Shaping a minibinder for the sheet face of a Pseudomonas insulinase family protein

An exposed beta sheet poses an awkward chemical problem. Greasy side chains lie beside polar and charged ones, and a binder has to cover the former without stranding the latter away from water. Here the sheet belongs to an insulinase family protein from Pseudomonas, and the binder has 64 residues forming two helices joined by a loop.

Target sequence: MPTSFRRYRKTGRHSCQTPLQRRTHTQRLERAGTSTSVMLTVPVNVSPGSPWHPALVMLDEILGGGFESRLAQELRVKRALTYGASSSLQPFDAANLLQIEWDIAPEYRDASCMLVANMLACLGTHGPTQVECDVASSQLVGKLQHTLASNEDLAKCLATFSHQELPADHLATYSDKLAALTPADIREATRTLLAKAPQVVISLGPDVEQLPLPPPPDADQ

Starting binder: SREEIIERYKENQRMAKKIIDEFADENGDFGEDVSDEDIIKMFVSIYSAILNFLNRVSERELEQ

All structures and effects here are computed rather than measured, with each outcome drawn from a comparison of predicted interfaces. Each variant edits the reference, the best binder so far, beginning with the starting design.

R8Q/F23I/F53D alters both helices. Binder Arg8 lies against target Arg31, Phe23 against target His25, Pro198 and Val200, and Phe53 across target Ser37, Val38, Met39 and Ile202. The combination is expected to hurt badly. No reliable binding arrangement emerges, plausibly because aspartate brings charge to a largely nonpolar patch.

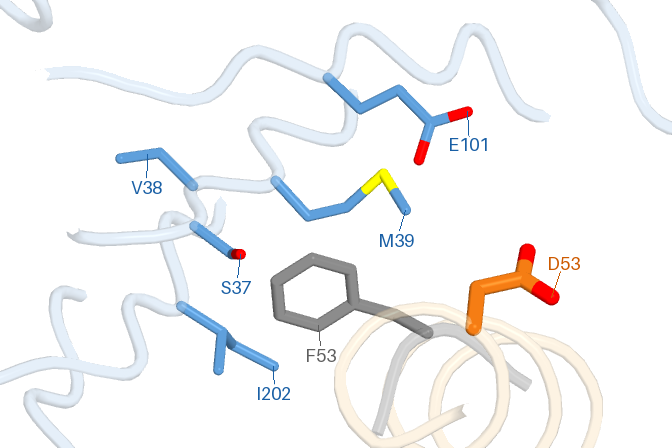
F53D near target Ser37, Met39 and Ile202, with the old side chain gray, the new one orange and target residues blue. Dashes in these pictures mark polar contacts in a single prediction; the text counts only contacts that most of the models share.

D29F/M42E/S58P replaces loop Asp29, which pairs with target Arg13, and the second helix's Met42 and Ser58, which respectively touch target Pro43 and graze Arg31. This is expected to hurt. Phe29 finds target Arg9, but Glu42 loses contact and the binder moves, breaking salt bridges. Proline may also distort the helix.

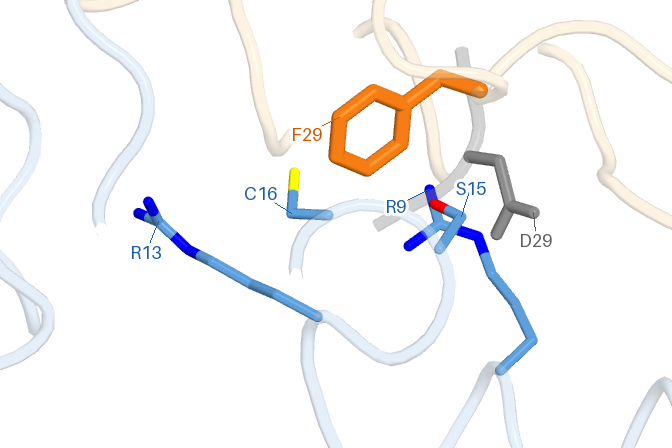
D29F near target Arg9 and Arg13.

F23H/F53I/L54I changes both sheet-facing phenylalanines and Leu54, which skims target Leu29 and Leu204. These edits are expected to hurt severely. The binder cannot be placed reliably, suggesting that at least one phenyl ring helps seat it.

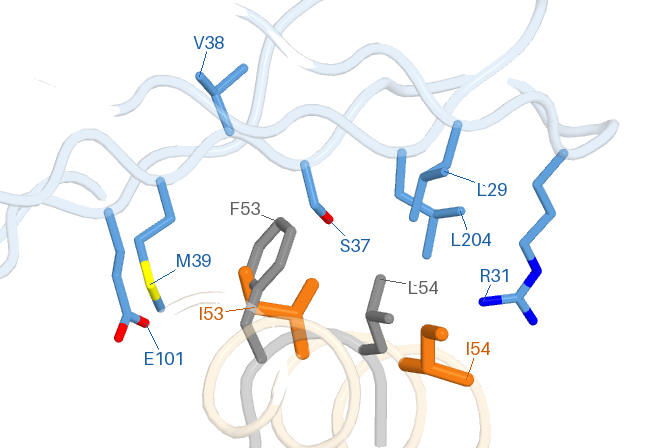
F53I/L54I near target Leu29, Met39 and Leu204.

In Q13E/D33E/E61I, Gln13 has no regular partner, loop Asp33 brushes target Lys10, and Glu61 pairs with target Arg31. Little change is expected. The binder shifts and none of the new residues holds a contact, so that salt bridge seems dispensable.

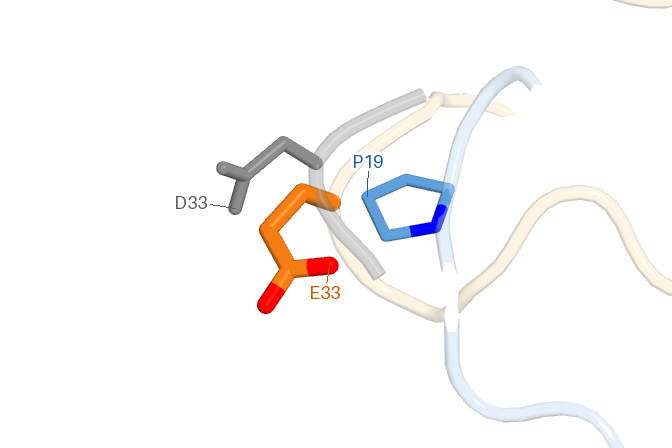
D33E near target Pro19, with the old binder overlaid on the new pose.

E26Q/D33S/F53Y adds a hydroxyl to Phe53 on the sheet and changes Asp33 and Glu26, a hydrogen-bond partner of target His25. The variant is expected to hurt. Gln26 keeps its bond and Tyr53 bonds to target Ser37 and Val38, but binder Val57 leaves target Ser37. Accommodating the hydroxyl may cost more than those bonds return.

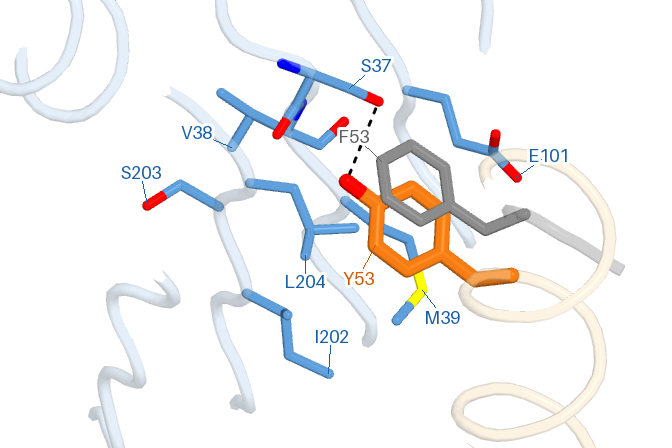
F53Y near target Ser37, Val38 and Leu204.

N27Q/F53M/R56S edits Phe53 again, with Asn27, bonded to target Arg23, and Arg56, paired with target Glu101. It too is expected to hurt. Gln27 moves to target Pro198, Met53 misses target Ile202, and Ser56 reaches nothing. Thinner packing and the lost charge pair could both contribute.

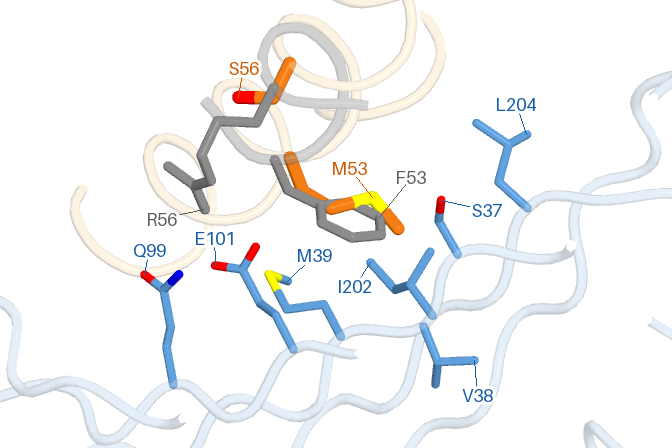
F53M/R56S near target Met39, Glu101 and Ile202.

E26Q/D33T/F53A revisits the residues beside target His25, Lys10 and Met39, respectively. Together they are expected to hurt greatly. The binder repositions and Ala53 merely grazes target Leu204, probably because a methyl group cannot cover the ring's patch.

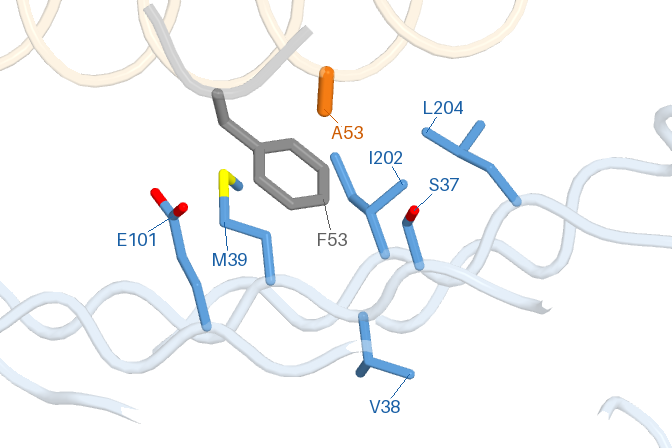
F53A near target Met39, Ile202 and Leu204.

I19M/F30S/R56N replaces Ile19, resting on target Gln27, Leu29 and Ile202, loop Phe30, on target Pro198, and the salt-bridging Arg56. The set is expected to hurt. Met19 loses target Leu29, while Ser30 and Asn56 hold no partner, and any of these losses could matter.

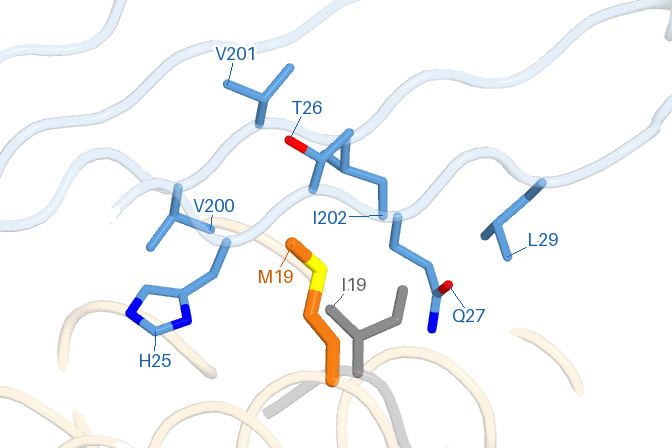
I19M near target Gln27, Leu29 and Ile202.

M15Q/F30W/M42I changes residues touching target Leu29, Pro198 and Pro43, respectively. This variant is expected to help and becomes the reference. Gln15 only brushes its partner, but Trp30 spans target Pro43 and Pro198, and Ile42 meets target Pro43 and Asn45. Aromatic faces suit proline rings, so the broader indole is a plausible contributor, though it is not tested alone.

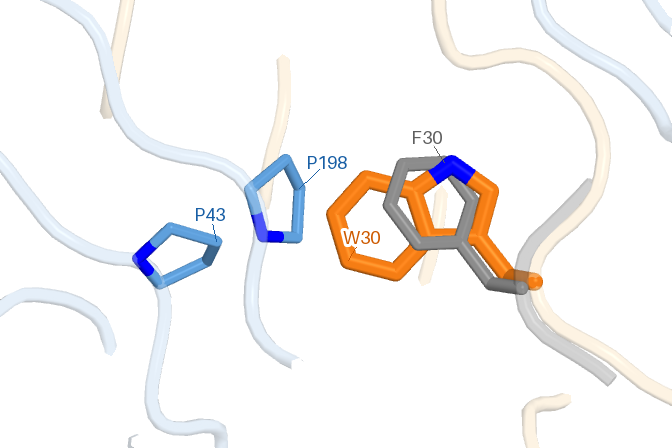
F30W near target Pro43 and Pro198, with the old binder overlaid on the new pose.

R8Q/V34F/K41E swaps Arg8, beside target Arg31, loop Val34, grazing target Lys10 and Asn45, and Lys41, grazing target Asn96. The expected effect is neutral. Gln8 removes a like-charge pairing and Phe34 settles on target Asn45, but Glu41 approaches the negative target Asp93. Gains and costs may cancel.

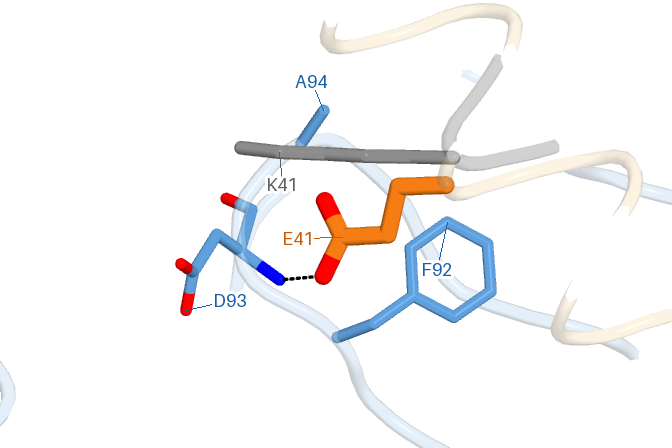
K41E near target Phe92, Asp93 and Ala94.

Q15N/D21Y/E22K works along the first helix, where Gln15 skims target Leu29, Asp21 touches target Arg7, and Glu22 bonds to target Gln27. It is expected to make little difference. Tyr21 and Lys22 give up those interactions, perhaps offset by Asn15 and Leu54 closing on target Leu29.

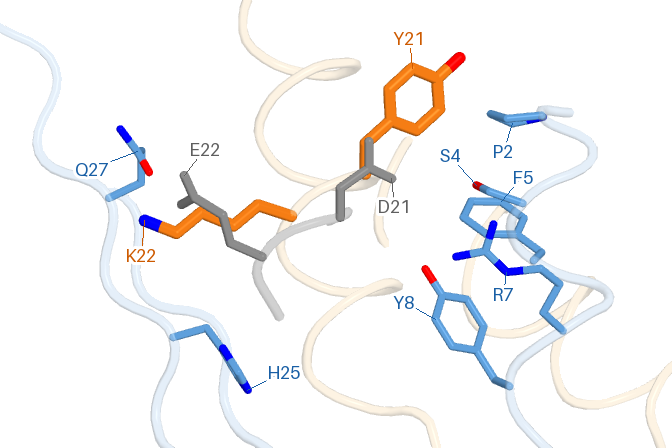
D21Y/E22K near target Arg7, His25 and Gln27.

D29N/I39Q/E61Y replaces Asp29, now against target His14, Ile39, brushing target Tyr8, and Glu61, paired with target Arg31. This is expected neither to help nor to hurt. Asn29 makes only glancing contacts, Gln39 bonds to the target Tyr8 backbone, and Tyr61 leans on target Arg31, apparently an even trade.

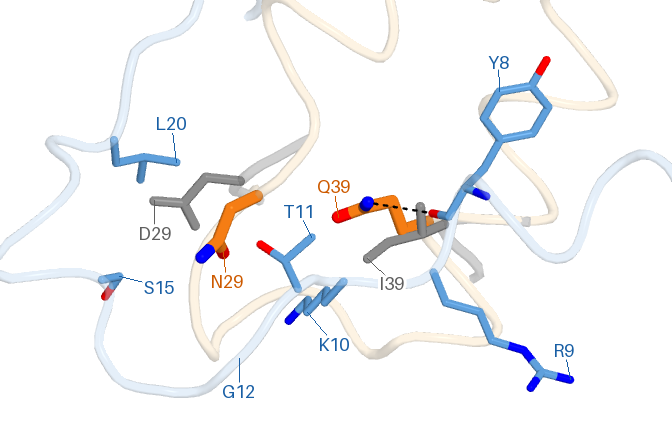
D29N/I39Q near target Tyr8, Lys10 and Leu20.

S45K/L54M/E63A edits the second helix. Ser45 contacts target Asn96 and Leu97, Leu54 skims target Leu29 and Leu204, and Glu63 has no partner. The edits are expected to help and are carried forward. Lys45 lies along target Gln90, Phe92 and Leu97, Met54 engages target Leu29 and Leu204, and Ala63 stays free. Longer, flexible side chains probably close gaps at the interface.

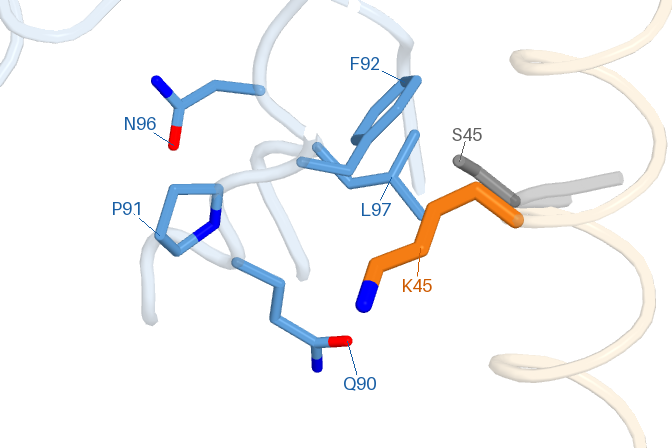
S45K near target Gln90, Phe92 and Leu97.

I19N/E26K/E61P changes Ile19, on target Gln27 and Ile202, Glu26, bonded to target His25, and Glu61, now just grazing target Arg31. The result is expected to hurt badly. Asn19 and Pro61 hold no contact, and Lys26 makes a backbone hydrogen bond with target Arg22 as the binder moves. Lost nonpolar cover is one likely cause.

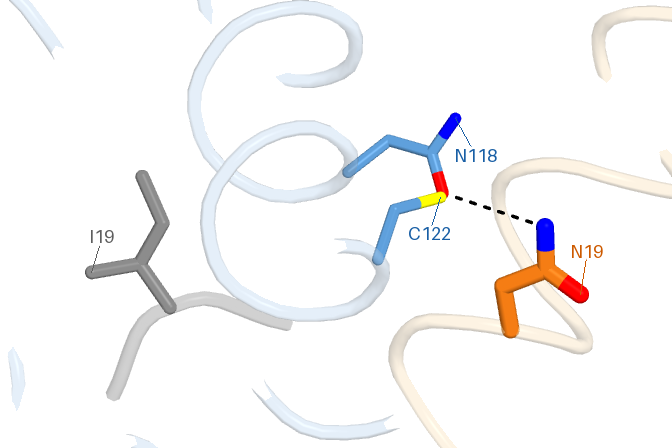
I19N with target Asn118 and Cys122, the old binder overlaid on the new pose.

In K41R/R56V/E61T, Lys41 starts against target Ala94, Arg56 paired with target Glu101, and Glu61 near target Arg31. This combination is expected to hurt. Arg41 gains a salt bridge to target Asp93 and Thr61 stays peripheral, but Val56 has no partner and binder Gln15 and Ile19 lose their packing. Those losses seem to outweigh the gain.

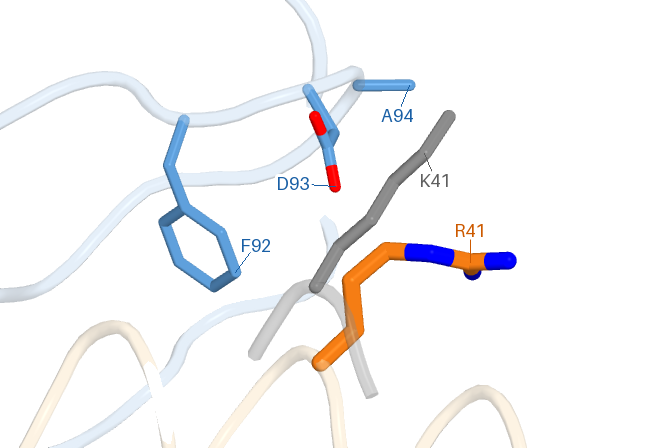
K41R near target Phe92, Asp93 and Ala94.

D38E/F53I/E61R alters Asp38, against target Ala94, the peripheral Glu61, and Phe53, whose patch now includes target Glu101 and Leu204. It is expected to hurt severely. No dependable placement results, as with the earlier isoleucine here, perhaps because a branched chain cannot replace a flat ring.

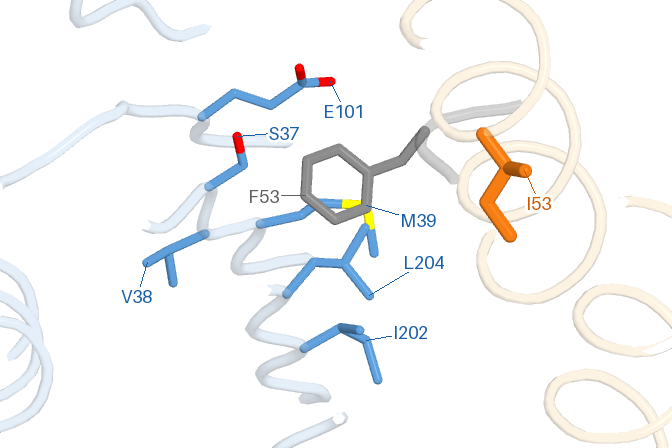
F53I near target Ser37, Met39 and Ile202, with the variant overlaid on the reference pose.

G28Q/V34F/E61Q changes loop Gly28, which grazes target Tyr8, Val34, now without a partner, and Glu61 beside target Arg31. The variant is expected to help and becomes the reference. Gln28 stays free and Gln61 touches lightly, while Phe34 covers target Asn45 and Ala95, and Ile42 also reaches that alanine. The added packing may contribute, although V34F also appears in a neutral variant, so its companions seem to matter.

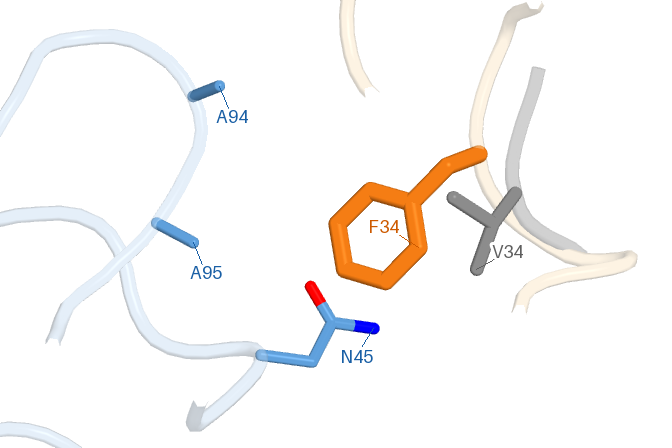
V34F near target Asn45, Ala94 and Ala95.

The best design therefore carries M15Q/G28Q/F30W/V34F/M42I/S45K/L54M/E61Q/E63A. Together these edits are expected to help greatly relative to the start, and the interface is predicted with confidence.

Final binder: SREEIIERYKENQRQAKKIIDEFADENQDWGEDFSDEDIIKIFVKIYSAILNFMNRVSERQLAQ

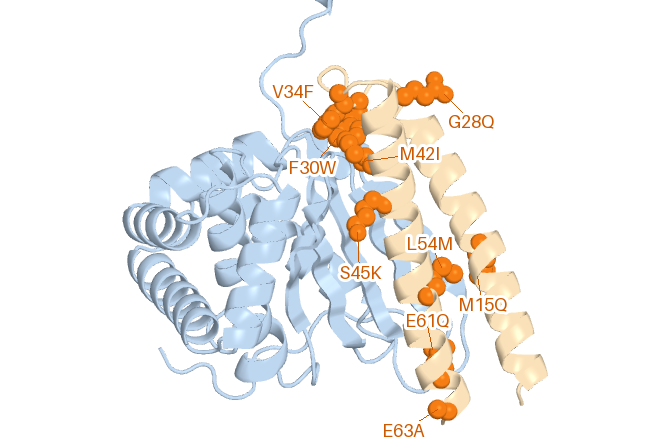
The final complex, with the target pale blue, the binder pale orange and changed side chains as orange spheres.

The predictions favor a nonpolar core on this sheet: binder Phe53 over target Met39, Ile202 and Leu204, supported by Ile19, Phe23 and Met54. Around it they favor large loop aromatics, Trp30 across target Pro43 and Pro198 and Phe34 by target Asn45 and Ala95, with nonpolar Ile42 nearby and long Lys45 reaching target Phe92. Binder Arg56 and Arg60 supply positive partners for target Glu101 and Asp103, whereas a salt bridge at binder position 61 looks optional.

Because the edits come in groups, individual credit remains an inference. Still, the predictions argue against replacing binder Phe53, even with tyrosine, giving up Ile19 or Arg56, or putting proline in the second helix.